# Shaping a minibinder against UDP-N-acetylglucosamine kinase

The surface this minibinder covers on UDP-N-acetylglucosamine kinase is a stretch of beta strands bordered by helices and loops, where arginines and lysines lie among aromatic and aliphatic side chains. The 84-residue binder meets it mainly through its second and fourth helices.

Target sequence: MSDQEKIMLPEVMVFAGPNGSGKSTITRMAKTVGIYINADDIKKSSLCTDMEAAIKAEELREKALSDKIDFTFETVLSTERNLNLLKRAKENDYFIRGIYVLTASSEINIARVKVREASGGHGVPEDKIRSRYDKALALVPELVQICDILHIYDNSEKPFRIFKKRKDVYYRWENAFWDAEAIEALTGISEYSHYPKA

Starting binder: DDDDDDELEEFFLQGPSEAEQEQFLDEIEAKVMRMPKENAIRFLKRILKRTREIREKMGGEQEEVFRFVLAFLSHLLSYVIHGR

Predicted starting complex, target first:
Amino acid sequence: MSDQEKIMLPEVMVFAGPNGSGKSTITRMAKTVGIYINADDIKKSSLCTDMEAAIKAEELREKALSDKIDFTFETVLSTERNLNLLKRAKENDYFIRGIYVLTASSEINIARVKVREASGGHGVPEDKIRSRYDKALALVPELVQICDILHIYDNSEKPFRIFKKRKDVYYRWENAFWDAEAIEALTGISEYSHYPKA
Amino acid sequence: DDDDDDELEEFFLQGPSEAEQEQFLDEIEAKVMRMPKENAIRFLKRILKRTREIREKMGGEQEEVFRFVLAFLSHLLSYVIHGR
Repeated sequence: MSDQEKIMLPEVMVFAGPNGSGKSTITRMAKTVGIYINADDIKKSSLCTDMEAAIKAEELREKALSDKIDFTFETVLSTERNLNLLKRAKENDYFIRGIYVLTASSEINIARVKVREASGGHGVPEDKIRSRYDKALALVPELVQICDILHIYDNSEKPFRIFKKRKDVYYRWENAFWDAEAIEALTGISEYSHYPKA
Repeated sequence: DDDDDDELEEFFLQGPSEAEQEQFLDEIEAKVMRMPKENAIRFLKRILKRTREIREKMGGEQEEVFRFVLAFLSHLLSYVIHGR
């Protein structure tokens, strides 16, 4: 273990957001930390069911947490299960970094999933997409409070950062889909700093 | 570190886009916020010093990039010193 690793906090990095938001676009561009834990990868590499892969991914996340090693994972974050994991990581002195990817409307997500399904990908029923979108966005304020660093991207057309948290400092950027009121409603944050400029 | 210095100079020489500048600064920010305070201060002071040296070497080229990067890093250093 290097001296630098001994003096830095363990880190968990989470990519979150509703099905069909385009998280993969962002994850391909991001520099991850530690081991990358993904149920889809586990399923590809072993002869198992979706449920068995999800259980194994959870076990690997829990092991990484208890061993205080860096790790990265993806989640829709439509339930409290993974929020509770992040809370326990914080209680265990983890640095929490989040990247959240959404769209302006679940209808965009539905359209994207339909295109994917028509191209031979896995489909998700429309009512599930809508309910998971609503549940996931409802948890964003709590994710904001948990993360040490959080970036939120609107991927309605192309990735555009609308929100950034660094500890107790917040920044926002409005676009055609997300104005100041919408960002406040999404995040629960009403006071913003000016982003540093020359 | 000599490798870090080479990478920093190459970054400025390439003429980075606005997105590349923000990505560069976001990665420094994430690294710094994970460090102990004294280590973060030392790291930021070193990068600021090297950035100013590179700016002088480049003789007026990329001035908008240097102004943004220096402003951001100075703000971050002030935050680490005073905002924690």

Every structure and every effect on binding here is computed, a prediction about the interface with no measurement behind it. Each step makes substitutions in the parent sequence, meaning the best design so far, and is compared with it.

## 1. D26H, A30Q and R34W

What happens when helix 2 takes D26H, A30Q and R34W together? Predicted binding is sharply reduced, and the parent sequence stays.

Binder D26 normally forms salt bridges with target R161 and K164, while binder R34 pairs with target E11 and D70. Losing those charges could be costly, but the variant cannot be placed reliably, so its own contacts are unknown.

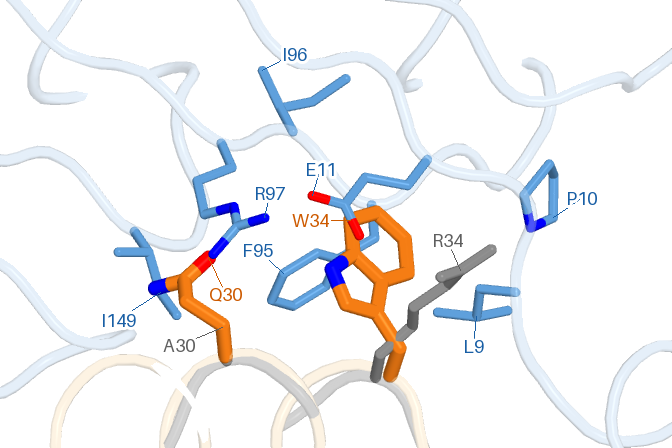
R34W and A30Q laid onto the earlier pose, with old side chains gray, new ones orange and target residues, including E11, F95 and R97, blue. Each close-up shows one of several predicted models, with close polar atoms joined by dashes; only those that persist from model to model count as bonds in the text.

## 2. M33L

How does helix 2 respond to M33L, one hydrophobic side chain for another? Predicted binding is essentially unchanged, and the substitution is not kept.

Like methionine, leucine rests against target F95, I149 and R166, and it also reaches target K167. Either side chain seems able to cover this patch.

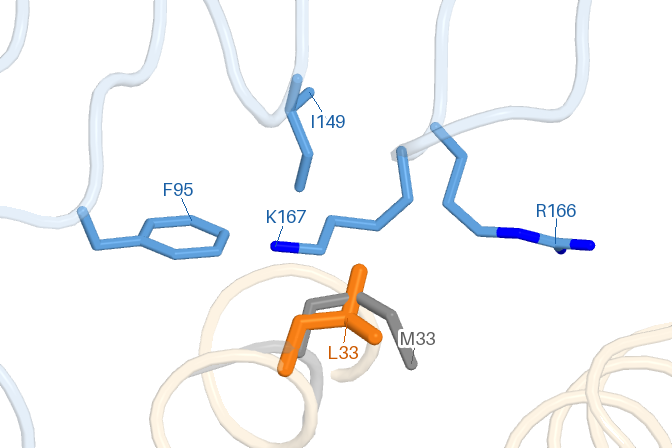
M33L beside target F95, I149, R166 and K167.

## 3. P36R, F68Y and H75S

What about P36R in a loop, with F68Y and H75S in helix 4? The calculation strongly disfavors the set, which is dropped.

The new tyrosine adds a hydrogen bond to target Y195. However, arginine loses proline's contact with target I7, and serine gives up histidine's hydrogen bonds to target R166 and Y171. These losses may outweigh the gain.

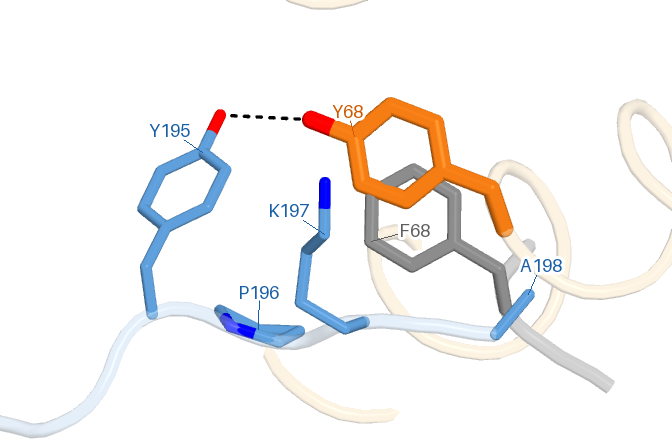
F68Y beside target Y195, P196, K197 and A198.

## 4. E22Q, D26E and A30L

Where do E22Q, D26E and A30L, all in helix 2, take the design? It is expected to be a much weaker binder, so the parent sequence stands.

No dependable pose emerges. Glutamine removes a charge that pairs with target R161, glutamate lengthens the acid beside target H151, and leucine adds bulk against target R97. Any of these could upset a close fit.

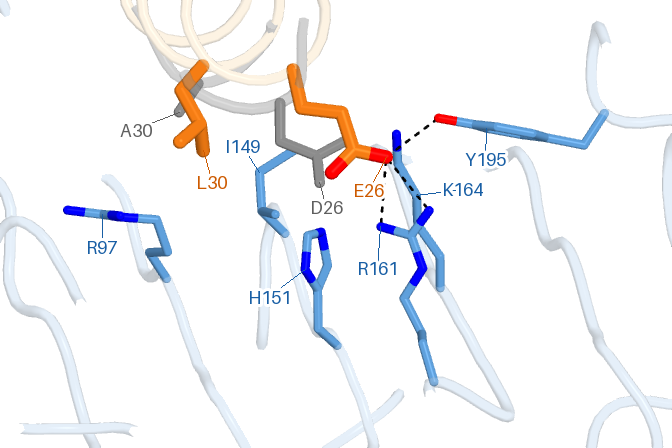
D26E and A30L with target R97, H151, R161 and K164.

## 5. E29R, L76F and Y79I

Suppose E29R in helix 2 joins L76F and Y79I in helix 4: what follows? The combination is predicted to be very harmful and is discarded.

Binder E29 forms salt bridges with target K164 and R166, so an arginine there would face like charges. Isoleucine also cannot make tyrosine's hydrogen bond to target D168. Both explanations are inferences, since the variant's placement is uncertain.

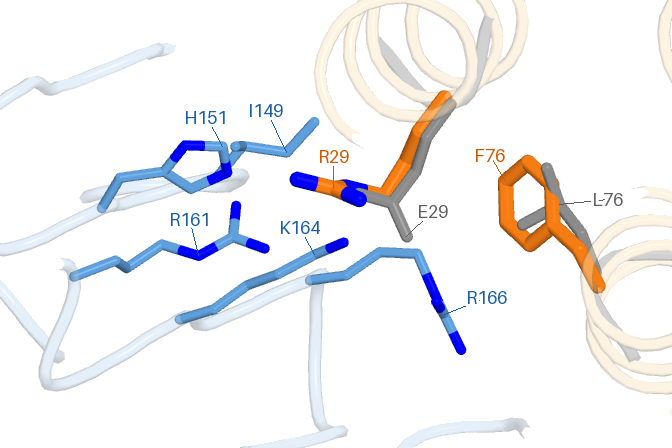
E29R and L76F laid onto the earlier pose, near target I149, K164 and R166.

## 6. E29Y, M33E and R34M

How does helix 2 fare with E29Y, M33E and R34M? Predicted binding falls steeply, and none is carried forward.

Without a trustworthy pose, we have only the old contacts. Binder positions 29 and 34 lose the charges behind their salt bridges, and position 33 brings an acid to hydrophobic target F95 and I149. Each is a plausible mismatch.

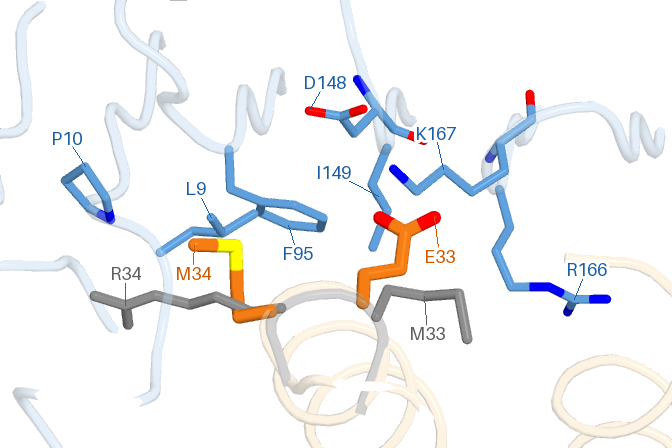
R34M and M33E laid onto the earlier pose, near target L9, F95, I149 and R166.

## 7. V65A

What does V65A, a trim in helix 4, do? It is predicted to be harmless but brings no gain, so the parent sequence remains.

Neither valine nor alanine makes lasting contact with the target, which probably explains the indifference.

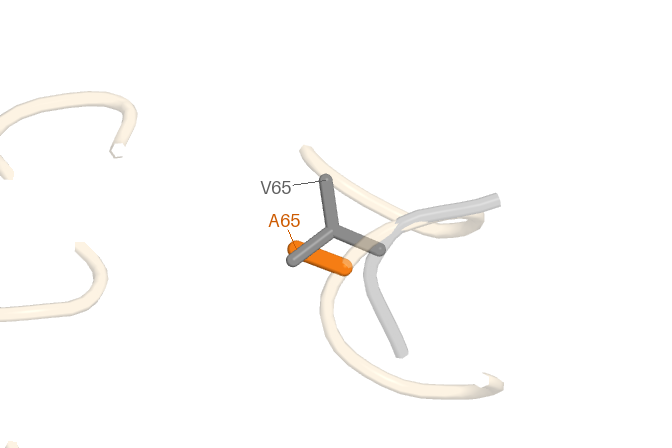
V65A, with no target residue near enough to draw.

## 8. Q23L

What does Q23L, a polar-to-hydrophobic swap in helix 2, do? Predicted binding is improved, and this becomes the parent sequence.

Glutamine has no steady partner, whereas leucine nestles against target I26, M29, A30 and Y153. Burying this nonpolar patch is the likely benefit. Other contacts shift too: binder A19 and E20 meet target M29, binder E7 pairs with target K31, and binder D26 loses its salt bridges to target R161 and K164.

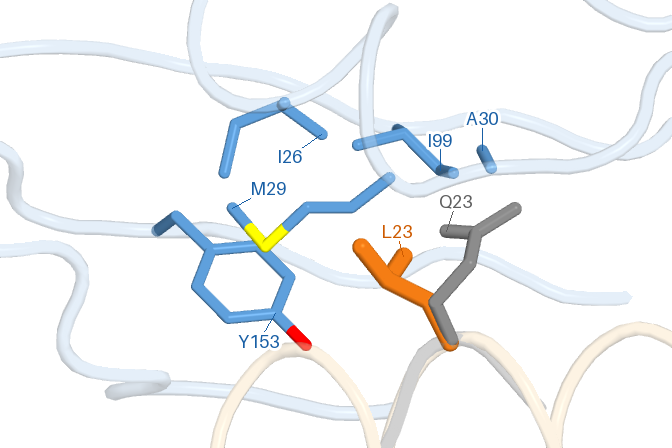
Q23L near target I26, M29, A30 and Y153, with the old binder laid onto the new pose.

## 9. D26Q

And if D26Q alone exchanges an acid for an amide in helix 2? The substitution is predicted to destabilize the complex greatly, and aspartate stays.

In the current parent sequence, D26 forms a salt bridge with target R97 and a hydrogen bond with target H151. The variant finds no convincing pose. Glutamine is both neutral and longer, so charge, reach or both may matter.

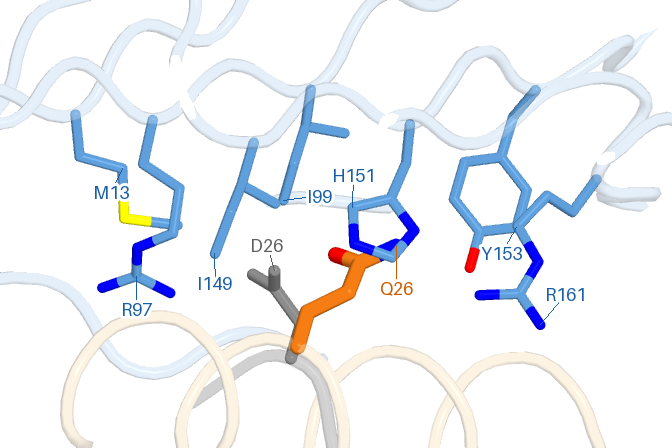
D26Q laid onto the earlier pose, among target R97, I99, H151 and R161.

## 10. D1S, E27D and M33L

What comes of D1S at the N-terminus, with E27D and M33L in helix 2? The calculation favors them, and all three enter the parent sequence.

Binder position 1 stays clear of the target. The shorter acid at 27 still touches target K31 and gains a salt bridge with target R97. Leucine at 33 keeps target F95 and R166 while trading K167 for I149. Since M33L makes little difference in step 2, E27D is a tempting explanation, but the background differs and nothing isolates it.

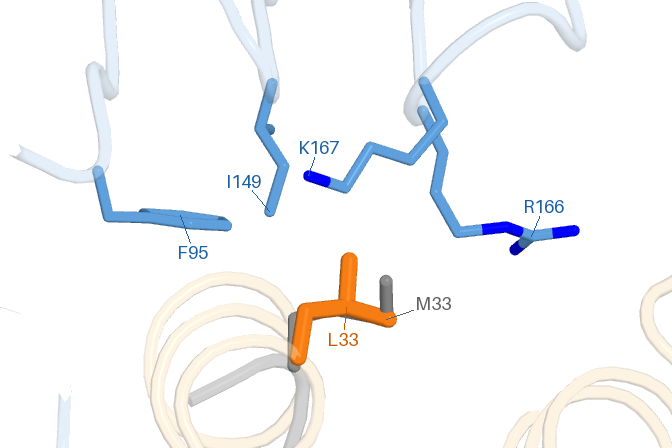
M33L among target F95, I149, R166 and K167.

## 11. D5E

What is the effect of lengthening an acid in helix 1 with D5E? Predicted binding holds about level, and the parent sequence is retained.

The charge is the same, and neither side chain engages the target consistently.

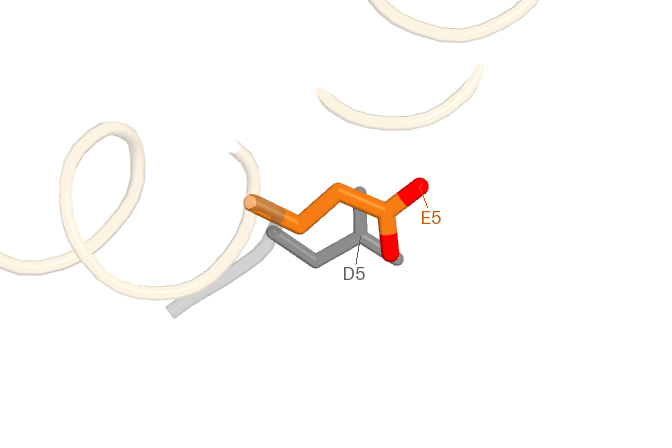
D5E, with no target residue close enough to show.

## 12. E10Q, F68G and H75N

How do E10Q in helix 1 and F68G and H75N in helix 4 play out? The variant is expected to be a stronger binder and becomes the parent sequence.

Binder position 10 lies off the interface. Glycine gives up phenylalanine's packing against target Y195 and only grazes target A198. Asparagine keeps the hydrogen bond to target R166 but loses the one to Y171. Elsewhere, binder A71 gains contact with target P196, and binder Y79 with target K167. Smaller side chains may let helix 4 settle differently, though the contacts do not clearly explain the gain.

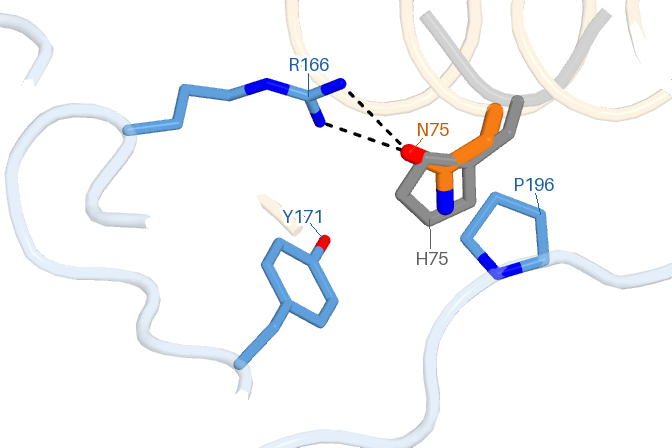
H75N beside target R166, Y171 and P196.

## 13. L23Q, E64G and N75S

What should we expect from L23Q in helix 2, with E64G and N75S in helix 4? Predicted binding is greatly reduced, and the set is left behind.

Glutamine only brushes the patch that leucine fills, losing target I26 and Y153. Serine drops the hydrogen bond to target R166, and glycine loses a faint contact with target A198. Step 8 makes L23Q a strong suspect, although serine at binder position 75 also accompanies the decline in step 3.

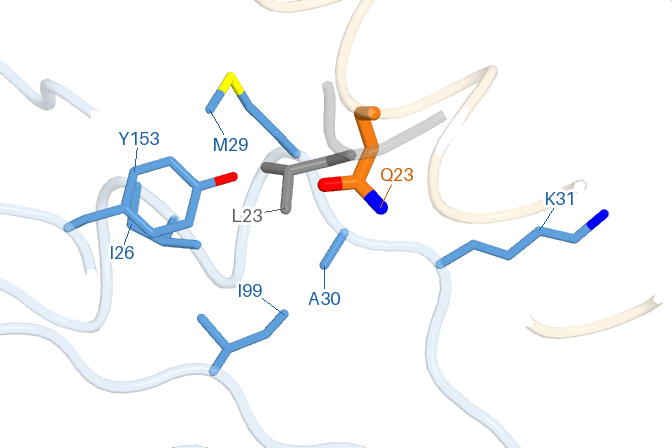
L23Q near target I26, M29, A30, K31 and Y153.

## 14. E22R, D26L and L33Y

Which way do E22R, D26L and L33Y, all in helix 2, move the design? They are predicted to be harmful, so the parent sequence holds.

Arginine loses glutamate's hydrogen bond to target Y153 and puts a positive charge beside target R161. Leucine replaces aspartate's polar bonds with packing against target R97, I99, I149 and H151, while tyrosine still covers target F95 and I149. The new packing may partly offset poorer electrostatics, which would fit a milder decline than with D26Q.

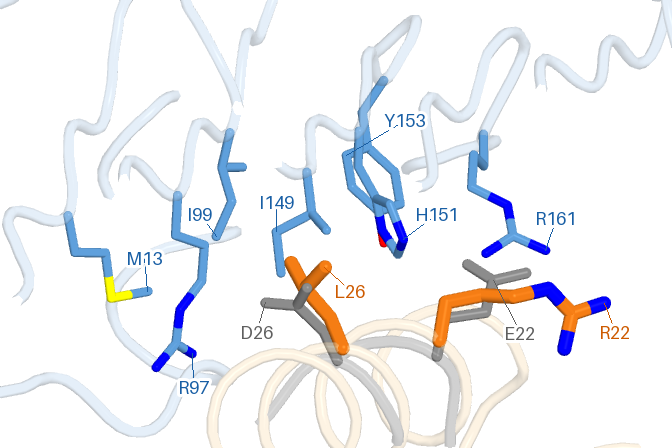
D26L and E22R with target R97, H151, Y153 and R161.

## 15. E22D, K31L and F72E

What results from E22D and K31L in helix 2, with F72E in helix 4? The trio is heavily disfavored by the calculation and is not adopted.

Both new acids form salt bridges with target R161, and leucine touches target M8 while removing a positive charge near target K31. Against that, binder D27 loses its hold on target K31, and binder R67 leaves target A198. These contacts do not account for so large a drop. Perhaps binder F72 supports the binder's own fold.

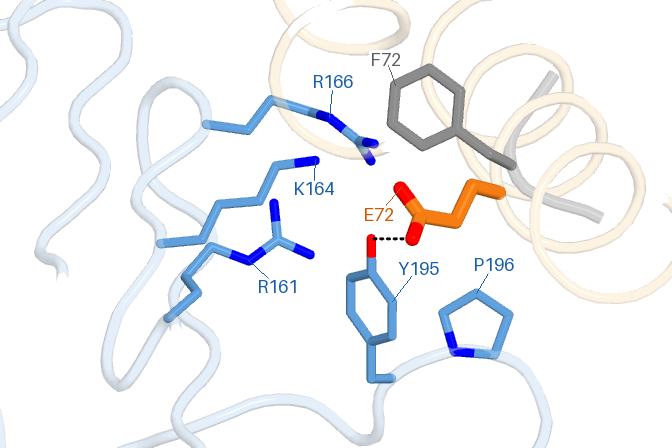
F72E near target R161, K164, R166, Y195 and P196.

## What this target wants

The best design comes from step 12 and is predicted to bind far better than the start. It carries D1S, E10Q, Q23L, E27D, M33L, F68G and H75N.

Final binder: SDDDDDELEQFFLQGPSEAEQELFLDDIEAKVLRMPKENAIRFLKRILKRTREIREKMGGEQEEVFRGVLAFLSNLLSYVIHGR

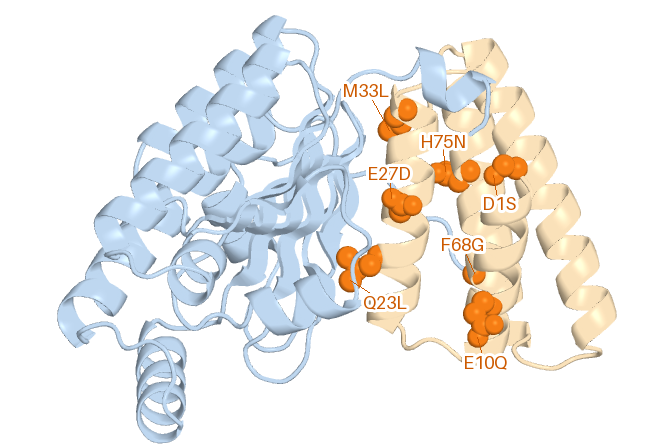
The whole final complex, with the target pale blue, the binder pale orange and side chains that differ from the start as orange spheres.

The predictions favor a helix 2 that combines hydrophobic anchors with well-placed acids. Single substitutions give the clearest support to leucine at binder position 23, against target I26, M29, A30 and Y153, and to aspartate at 26, facing target R97 and H151. At binder position 33, either leucine or methionine suits target F95 and I149.

The remaining preferences rest on grouped substitutions and are less certain. The favored design has aspartate at 27 for target K31 and R97, glutamate at 29 for target K164 and R166, and arginine at 34 for target E11, D70 and the L9 backbone. In helix 4, it keeps a side chain at 75 that hydrogen-bonds to target R166, and it needs no aromatic ring at 68.

The calculations argue against glutamine at binder position 23 or 26 and, more tentatively, against positive charges at 22 or 29, acids at 33 or 72, serine at 75 and any loss of arginine at 34. Extra salt bridges alone do not ensure better predicted binding on this surface.